# Supplementary Note: Residue replacements in a nanobody directed at the AP-1 complex subunit gamma-1

The target was AP-1 complex subunit gamma-1 isoform X1 from *Zeugodacus cucurbitae*, and the binder was a nanobody.

Target sequence: MDRNPQGPILTVLNKNDLLVQLVPVRRNDHLQIFMTTTNNSPTTLEEYICQAAVPRAFSLQMLSPSAMVLPPGGVITQELRVVSTSNAILRMRLRILYTVDGQLVVEQTEVTGFPDAALE

Starting nanobody sequence: QVQLVESGGGLVQPGGSLRLSCAASGSIFSVVLRGWYRQAPGKQRELVAHIFRSNTTSYADSVKGRFTISRDNAKNTVYLQMNSLKPEDTAVYYCNELSSNGLSINDWDFDQLQSWGQGTQVTVSS

Backbone model:
């Protein structure tokens, strides 16, 4: 159970010892989303990039990540902001890219369960 | 907005060589990844080679050892040196560019987060 009532922690990827979580926080004029990517593997991940897509009824802004290299036990943080002009339910696609020993890894996932962005 | 222009394609005999160039202009974002893809008639576009900002490279198995991707940052140009060409290398070759971490779109299609050139034809035939 999330002890912070601002929104649930959404686990959107837990694969190959890489954990990606989103914490949505409702603001007056947007949904603020705090993303963390945690490397629980013994290897360093490099060239990290996250891409996100939302339906056309939404506007998405992604701020810069805290880093692009993720050593073992490391965490990258990144903020997203979503604005809705409708009562549509938010869903989001994420694509995570990184390299391990020069080999590109691509993971893609779809995320639901965001708090209701009820009217503007 | 980035514009990518490929050149260097043509007709070559099996065993021959070609060097493709992809000049980029108008980029306002950090470049994360540049690469080459190819599409033969009736087939899906497939990866050929990538070069990352770090100069790390990656190749499709079918071209490893025969093709070399490189770049000249002063000219904002990426090259694909293609040696020992085979008929199965016949395709339209496209360069692409993926800009900066944290890219986002307001459309459900991730392909909009990449810039693509218009392609250059490579034909390997005796």
């Amino acid at each position: 159970m999330d002890r912070n009532p601002q929104g649930p922690i959404l686990t959107v990827l837990n694969k190959n010892d890489l954990l990606v979580q989103l914490v949505p926080v409702r603001r007056n004029d947007h949904l603020q989303i705090f993303m963390t990517t945690t490397n629980n593997s013994p290897t360093t991940l490099e060239e990290y990039i996250c891409q996100a897509a939302v339906p056309r009824a939404f506007s998405l802004q992604m701020l810069s990540p805290s880093a692009m290299v993720l050593p073992p036990g490391g965490v990258i943080t990144q903020e997203l902001r979503v604005v809705s002009t409708s009562n549509a339910i938010l869903r989001m696609r994420l694509r995570i890219l990184y390299t391990v020993d020069g080999q590109l890894v691509v993971e893609q996932t779809e995320v639901t369960g965001f708090p209701d962005a009820a009217l503007e | 907005q980035v514009q990518l222009v490929e050149s260097g394609g043509g007709l070559v005999q099996p065993g021959g060589s070609l060097r493709l160039s992809c000049a980029a202009s108008g980029s306002i974002f950090s470049v994360v990844l540049r690469g080459w893809y190819r599409q033969a008639p009736g087939k899906q576009r497939e990866l050929v080679a990538h070069i990352f900002r770090s100069n790390t490279t990656s190749y499709a198995d079918s071209v490893k050892g025969r093709f070399t991707i490189s770049r000249d940052n002063a000219k904002n140009t990426v090259y694909l040196q293609m040696n020992s060409l085979k008929p199965e290398d016949t395709a339209v070759y496209y360069c692409n560019e993926l800009s900066s971490n944290g890219l986002s779109i307001n459309d459900w299609d991730f392909d909009q987060l990449q810039s693509w050139g218009q392609g250059t034809q490579v034909t390997v035939s005796s």

All structures and binding outcomes below are computational predictions; nothing was measured experimentally. Residues are numbered sequentially along each chain, not by an antibody scheme.

## Trial 1: S104->A and N106->G

With S104->A and N106->G introduced together in CDR3, the variant's engagement with the target likely faded relative to the baseline, here the starting design. The baseline was retained. Binder S104 had packed against target L60 and M62, while N106 lay against S59 and its side chain hydrogen-bonded to the backbone of L60. The variant gave no reliable bound model, so its contacts could not be compared. Glycine has no side chain with which to replace the asparagine's hydrogen bond, which may have contributed.

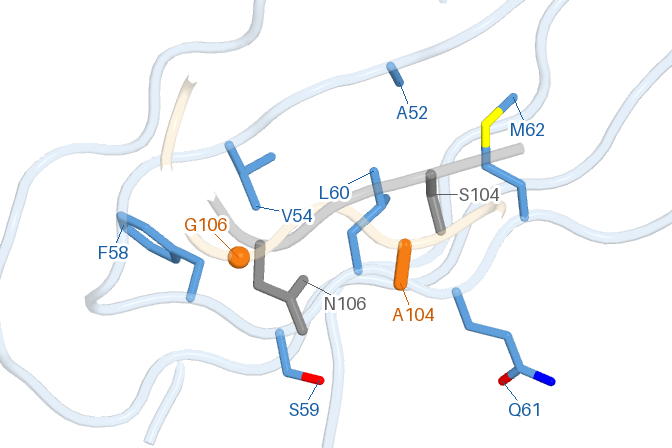
Close-up of N106->G and S104->A, with the old side chains in gray, the new ones in orange and target residues A52, V54, F58, S59, L60, Q61 and M62 in blue. Throughout, dashed lines are the polar contacts of just the one model drawn; only those that persist from model to model count as bonds in the text.

## Trial 2: I105->F

Swapped into the baseline, the CDR3 replacement I105->F was predicted to impair binding to the target, and it was not kept. I105 had paired backbone to backbone with target A52 and packed its side chain on A53. No dependable placement of the variant was obtained. The larger aromatic ring may have been hard to accommodate beside these small alanines.

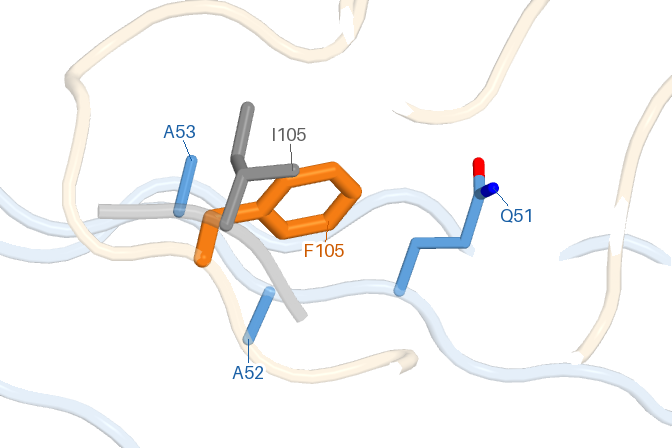
Close-up of I105->F, with target residues Q51, A52 and A53 drawn.

## Trial 3: L103->F

Our reading of L103->F, also in CDR3, was a probable loss in affinity, and the baseline stood. L103 had contributed a backbone-to-backbone hydrogen bond with target A52, with no steady side-chain packing. The model of the variant was too uncertain to show what replaced it. Phenylalanine's extra bulk may have disturbed the backbone pairing.

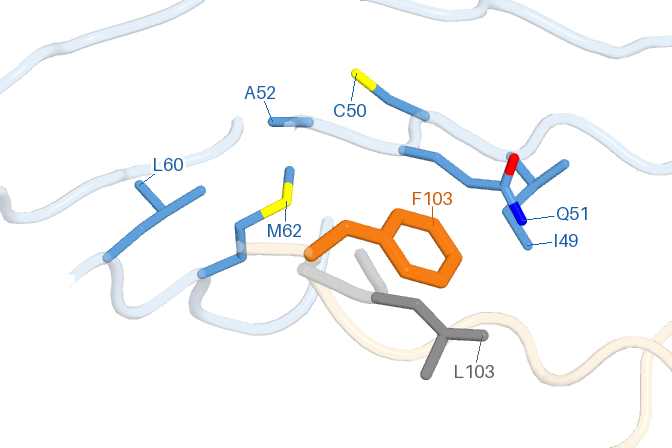
Close-up of L103->F, with the variant laid onto the earlier design's pose and target residues I49, C50, Q51, A52, L60 and M62 drawn.

## Trial 4: L98->A, W108->Y and F110->N

According to the prediction, the variant carrying L98->A, W108->Y and F110->N bound the target worse than the baseline, which was left unchanged. All three positions are in CDR3. L98 had packed on target Q51. W108 had covered A53, V54, P55, R91, M92, R93 and E110, and its backbone had hydrogen-bonded to R93. F110 had lain across Q51, A52, A53, R93, L94, R95 and Q108. The variant's pose could not be trusted. Together the replacements removed much nonpolar surface, a plausible cause, but their separate effects were not resolved.

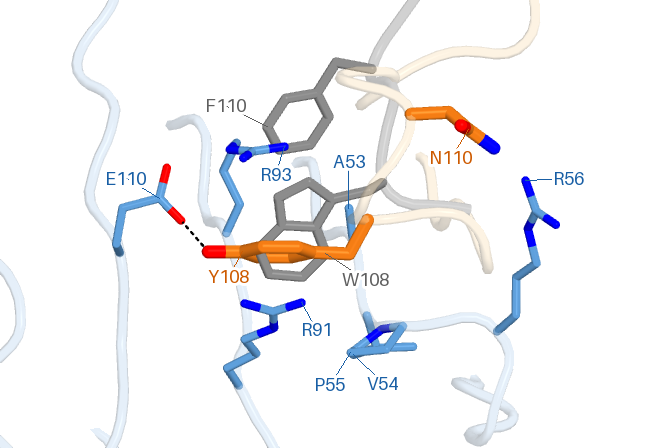
Close-up of W108->Y and F110->N, with target residues A53, V54, P55, R56, R91, R93 and E110 drawn.

## Trial 5: S99->Y

With S99->Y in CDR3, the variant's engagement with the target likely intensified, and it became the new baseline. S99 had made no steady contact; the backbone of Y99 now hydrogen-bonded to target Q51. Elsewhere, the N101 side chain bonded to the backbone of A52, D109 formed a salt bridge with R93, and the L113 backbone bonded to Q51. In exchange, L103 lost its pairing with A52, I105 its packing on A53, and F110 its packing on L94. Because no steady packing by the tyrosine ring was seen, the benefit may have come from a rearranged loop.

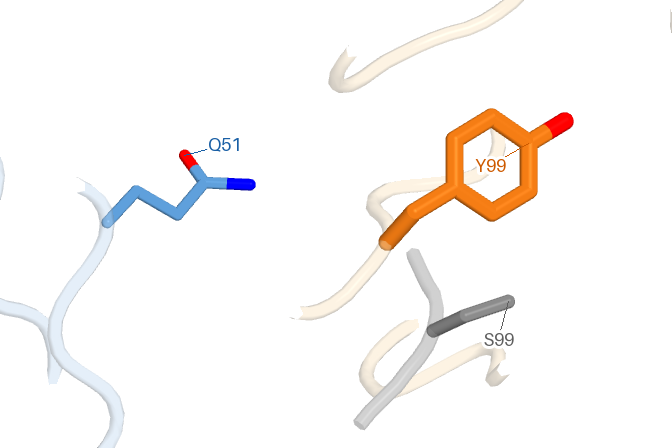
Close-up of S99->Y, with target residue Q51 drawn.

## Trial 6: G102->Y, S104->Y and L113->W

Swapped into the baseline, the combined CDR3 replacements G102->Y, S104->Y and L113->W were predicted to impair binding to the target, and none was carried forward. G102 had brushed target L60, Q61 and M62, and S104 had grazed S59 and L60; both new tyrosines made only slight contact with L60. W113 kept the packing on Q51 but lost the backbone hydrogen bond that L113 had made there. I105 gained packing on R56, and F110 on L94. The added aromatic bulk seemed to gain little firm contact of its own.

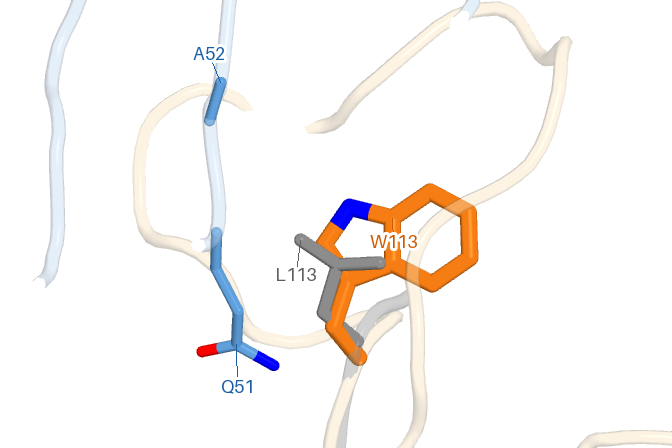
Close-up of L113->W, with target residues Q51 and A52 drawn.

## Trial 7: L33->F, N101->T and S104->L

Our reading of L33->F in CDR1 with N101->T and S104->L in CDR3 was a probable large loss in affinity; the baseline was retained. L33 had lightly touched target L97 and L104, and S104 had done the same at S59 and L60. N101 was better anchored, packing on M62 and using its side chain to hydrogen-bond to the backbone of A52. No clear bound arrangement was predicted for the variant. The shorter threonine may have been unable to keep that bond, although the trial did not isolate it.

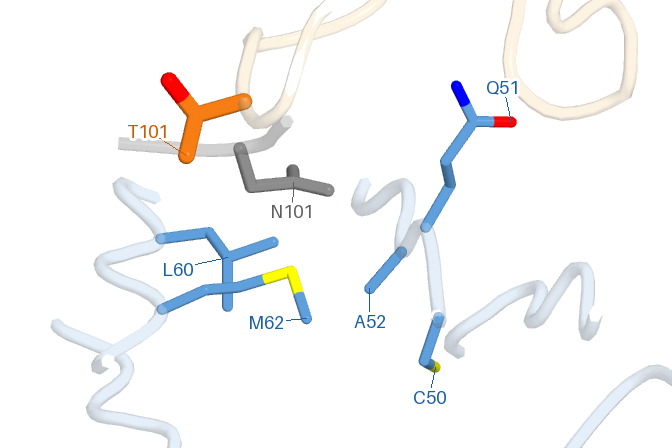
Close-up of N101->T, with target residues C50, Q51, A52, L60 and M62 drawn.

## Trial 8: Y99->G

According to the prediction, the Y99->G variant bound the target far worse than the baseline, so Y99 stayed. The Y99 backbone had hydrogen-bonded to target Q51, a bond that glycine's backbone could in principle also make. The variant nevertheless yielded no convincing complex. Loss of the aromatic side chain, together with glycine's greater flexibility, may have unsettled the loop.

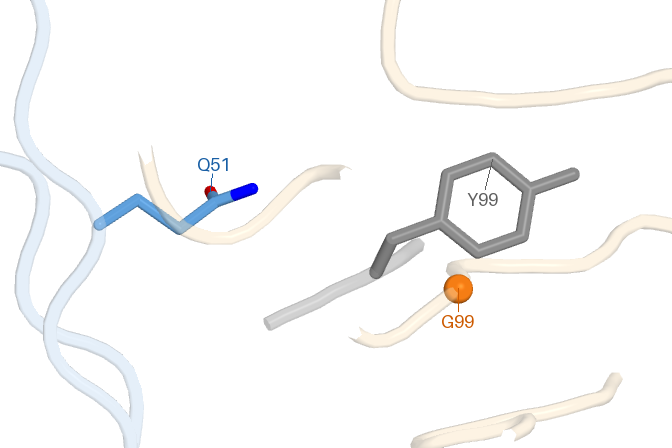
Close-up of Y99->G, with target residue Q51 drawn.

## Trial 9: L103->I

With L103->I, the variant's engagement with the target likely faded, and the replacement was dropped. L103 had packed on target Q61, whereas I103 made no steady contact. F110 regained packing on L94 but gave up A52, and the salt bridge between binder D109 and target R93 disappeared. Loss of that charge pairing may have added to the cost.

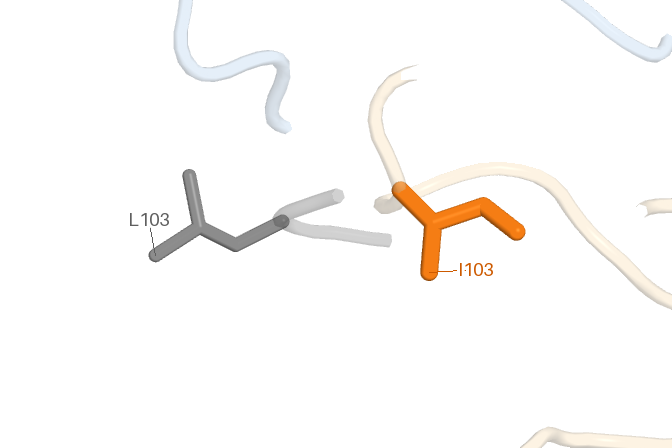
Close-up of L103->I, with the old binder laid onto the new pose and no target residue close enough to be drawn.

## Trial 10: S58->G and L103->G

Swapped into the baseline, S58->G in CDR2 and L103->G in CDR3 were together predicted to boost binding to the target, and both were carried forward. S58 had brushed target G102 and L104; G58 touched only G102. Packing of L103 on Q61 gave way to slight contact between G103 and L60 and Q61. Elsewhere, binder L47 packed on L104, L98 packed on L97, and the S104 side chain hydrogen-bonded to the backbone of L60, while W108 lost A53. The smaller residues may have let their neighbors settle more closely, but the trial did not show which replacement mattered.

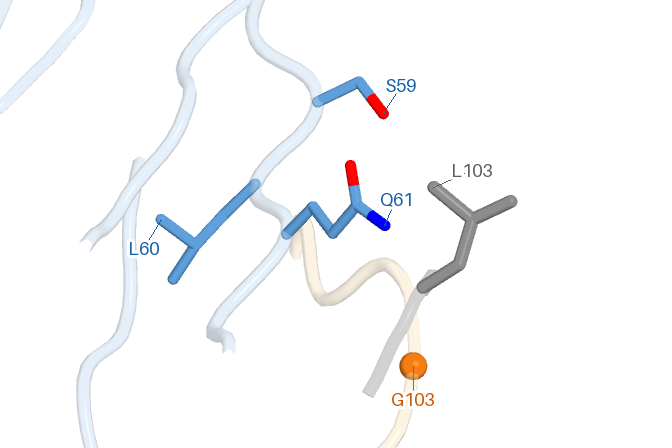
Close-up of L103->G, with target residues S59, L60 and Q61 drawn.

## Trial 11: F52->L and T56->N

Our reading of F52->L with T56->N, both in CDR2, was a probable large loss in affinity, and the baseline was unchanged. F52 had packed on target E47, I49, T99 and L104; L52 kept only E47. N56 preserved both the hydrogen bond and the packing that T56 had made with E47. The L113 backbone also lost its bond to Q51. Leucine's smaller, non-aromatic side chain probably covered this patch less well.

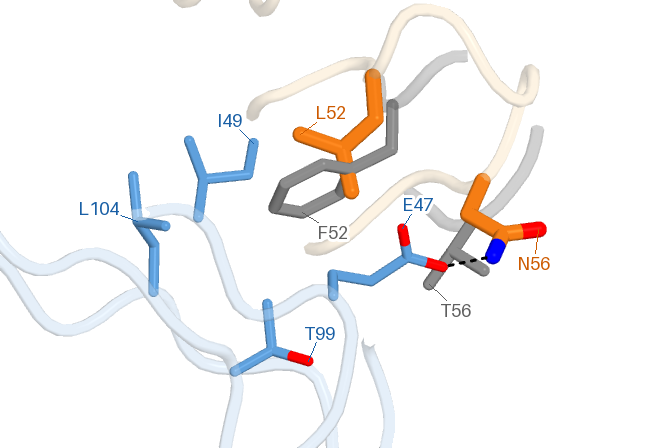
Close-up of F52->L and T56->N, with target residues E47, I49, T99 and L104 drawn.

## Trial 12: F52->M and Y99->L

According to the prediction, the variant with F52->M in CDR2 and Y99->L in CDR3 bound the target far worse than the baseline, which was kept. The contacts at stake were the packing of F52 on target E47, I49, T99 and L104, and the hydrogen bond from the Y99 backbone to Q51. No trustworthy pose was available for comparison. Both replacements removed an aromatic ring, which may explain the loss, though not which ring mattered more.

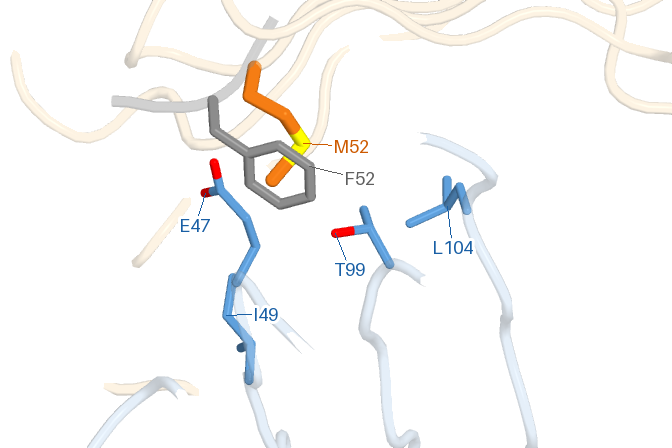
Close-up of F52->M, with target residues E47, I49, T99 and L104 drawn.

## Trial 13: G102->Y, I105->T and D107->T

With G102->Y, I105->T and D107->T together in CDR3, the variant's engagement with the target likely intensified, and it became the new baseline. G102 had made no steady contact; Y102 packed on target M62, L63, S64 and P65, and its side chain hydrogen-bonded to the backbone of C50. T105 kept the backbone pairing of I105 with L60. D107 had only skimmed A53, V54 and R56, whereas T107 packed on A53 and paired backbone to backbone with V54. G103 gained a similar pairing with M62. Lost were N101 packing on M62, the S104 bond to L60 and W108 packing on V54. Tyrosine's mix of ring and hydroxyl appeared well matched to its new surroundings, but the three effects were not separated.

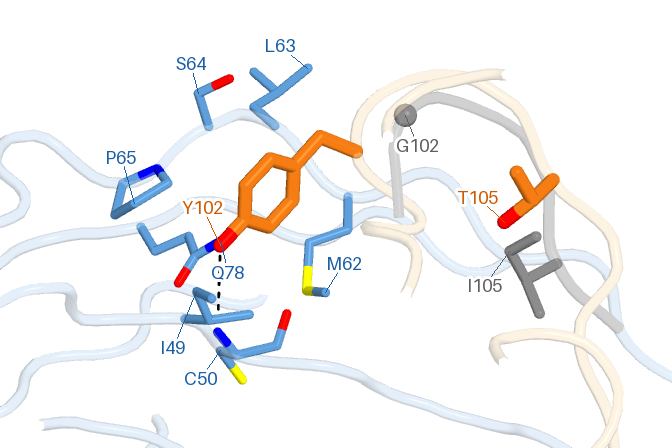
Close-up of G102->Y and I105->T, with target residues I49, C50, M62, L63, S64, P65 and Q78 drawn.

## Trial 14: Y102->F

Swapped into the baseline, Y102->F was predicted to impair binding to the target, so the tyrosine remained. F102 lost the side-chain hydrogen bond to the backbone of target C50 and the packing on M62, L63, S64 and P65. W108 gained packing on V54 and R93. Since the two side chains differ only by a hydroxyl, that polar group probably helped to hold the ring in place.

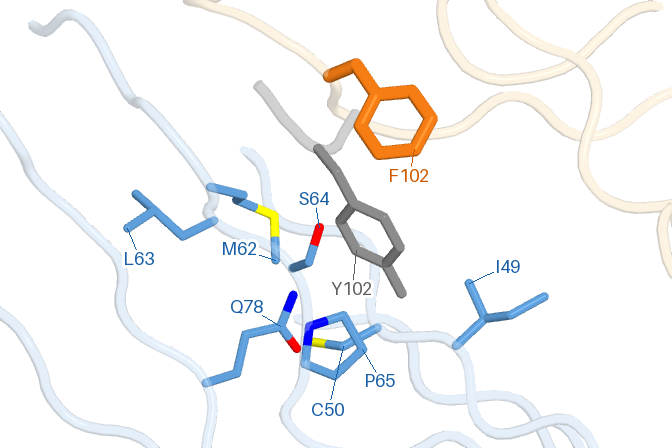
Close-up of Y102->F, with target residues I49, C50, M62, L63, S64, P65 and Q78 drawn.

## Trial 15: G103->I, T107->Y and D109->E

Our reading of G103->I, T107->Y and D109->E, all in CDR3, was a probable loss in affinity, and none was adopted. G103 lost its backbone pairing with target M62, leaving I103 to graze S59 and L60. Y107 lost both the packing on A53 and the pairing with V54. E109, like D109, only touched A53 and R93. Y102 also gave up its bond to C50 and its packing on M62 and L63. Greater bulk at positions 103 and 107 may have disrupted the backbone pairing.

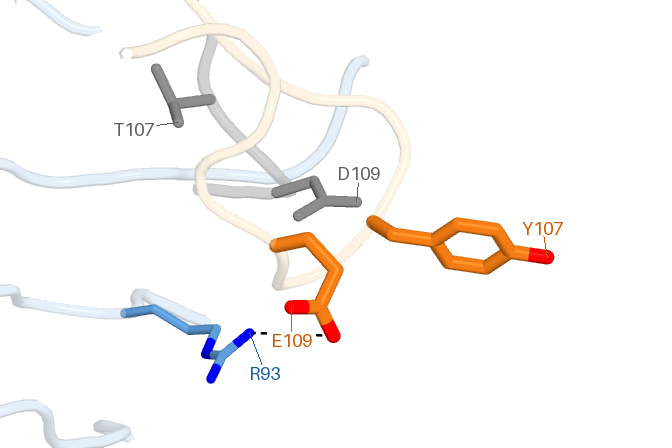
Close-up of T107->Y and D109->E, with the old binder laid onto the new pose and target residue R93 drawn.

## Trial 16: S104->R

According to the prediction, the S104->R variant bound the target about as well as the baseline, and the serine was kept. S104 had lightly touched target L60 and Q61; R104 did the same and also reached M62. The added positive charge found no steady partner, consistent with the small effect.

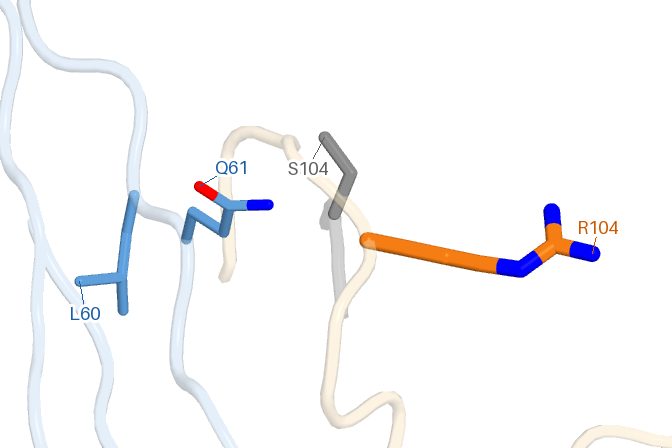
Close-up of S104->R, with target residues L60 and Q61 drawn.

## Trial 17: F110->D and L113->T

With F110->D and L113->T in CDR3, the variant's engagement with the target likely faded, and the baseline stood. F110 had packed across target Q51, A52, A53, R93, L94, R95 and Q108; D110 made no steady contact. T113 kept its packing on Q51 and gained a backbone hydrogen bond there, plus a hydrogen bond to R95. W108 gained packing on A53, V54 and R93. These gains apparently did not offset the lost nonpolar surface at position 110.

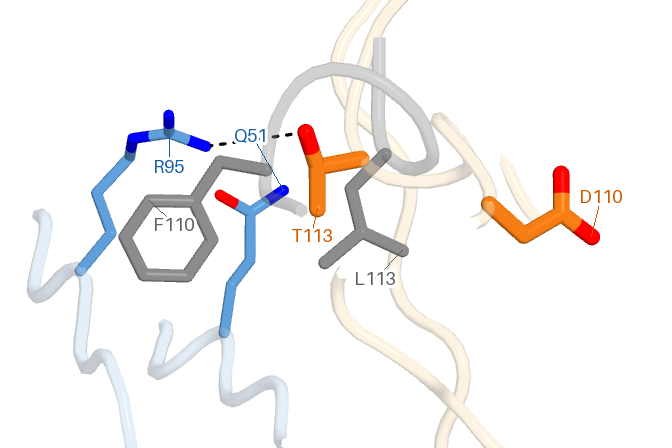
Close-up of F110->D and L113->T, with the old binder laid onto the new pose and target residues Q51 and R95 drawn.

## Trial 18: T56->N, Y102->N and L113->N

Swapped into the baseline, T56->N in CDR2 with Y102->N and L113->N in CDR3 was predicted to impair binding to the target severely, and all three were rejected. N56 kept the hydrogen bond to target E47 and added packing there. N113 still packed on Q51 and gained a backbone hydrogen bond to it. W108 gained packing on R91, M92 and R93. By contrast, N102 barely reached M62, losing the other contacts of Y102. Loss of the aromatic ring is the likeliest explanation, though the trial did not isolate it.

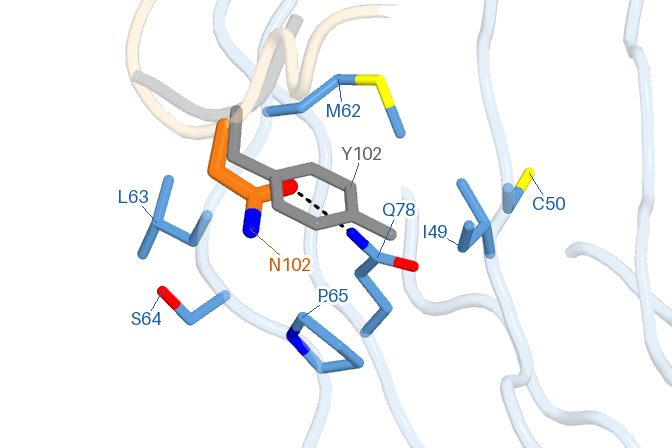
Close-up of Y102->N, with target residues I49, C50, M62, L63, S64, P65 and Q78 drawn.

## Final design

The overall best was the baseline set in Trial 13, carrying S58->G, S99->Y, G102->Y, L103->G, I105->T and D107->T. Its predicted binding was far better than that of the starting design.

Final nanobody sequence: QVQLVESGGGLVQPGGSLRLSCAASGSIFSVVLRGWYRQAPGKQRELVAHIFRSNTTGYADSVKGRFTISRDNAKNTVYLQMNSLKPEDTAVYYCNELYSNYGSTNTWDFDQLQSWGQGTQVTVSS

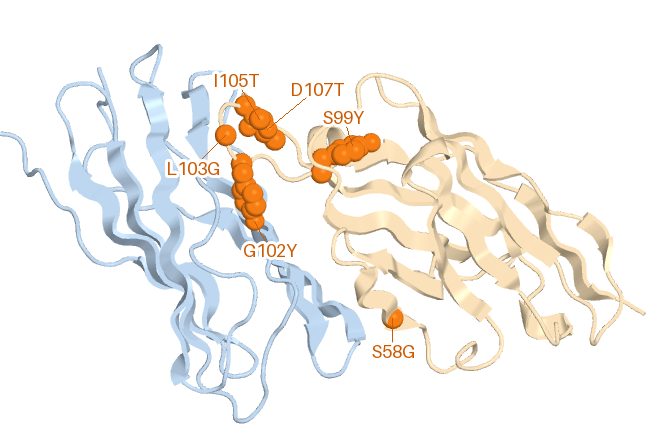
The whole final complex, with the target in pale blue, the binder in pale orange and the side chains that differ from the start as orange spheres.

## What this target wants from a binder

The predictions favored a CDR3 that paired its backbone with the target's strand and loop residues while placing a few aromatic side chains precisely. At binder position 102, they favored tyrosine: removing only its hydroxyl was costly, and asparagine appeared in a variant that fared far worse. Tyrosine was also favored at 99, where serine was weaker and glycine much weaker.

Large nonpolar side chains suited two other places. Phenylalanine at 52 covered target E47, I49 and T99, and both variants with a smaller, non-aromatic residue there lost heavily, although each carried a second replacement. Phenylalanine at 110 spanned Q51 to A53 and R93 to R95; polar asparagine and aspartate appeared only in losing combinations.

Small residues seemed preferable where the backbone did the work. Position 103 did poorly with phenylalanine or isoleucine, while glycine arrived in an improved combination. Threonine at 105 and 107 was likewise accepted as part of a group, whereas phenylalanine at 105 and a group containing tyrosine at 107 were disfavored.

N101 is best kept for its side-chain bond to the backbone of A52, though its replacement was tested only in company. Position 104 tolerated arginine without clear benefit. The evidence at 56 and 113 remains unresolved, because their replacements often preserved local contacts in variants that lost for possibly other reasons. Overall, the predictions advise against trimming the aromatic anchors, putting polar groups at 110, or adding bulk where CDR3 pairs through its backbone.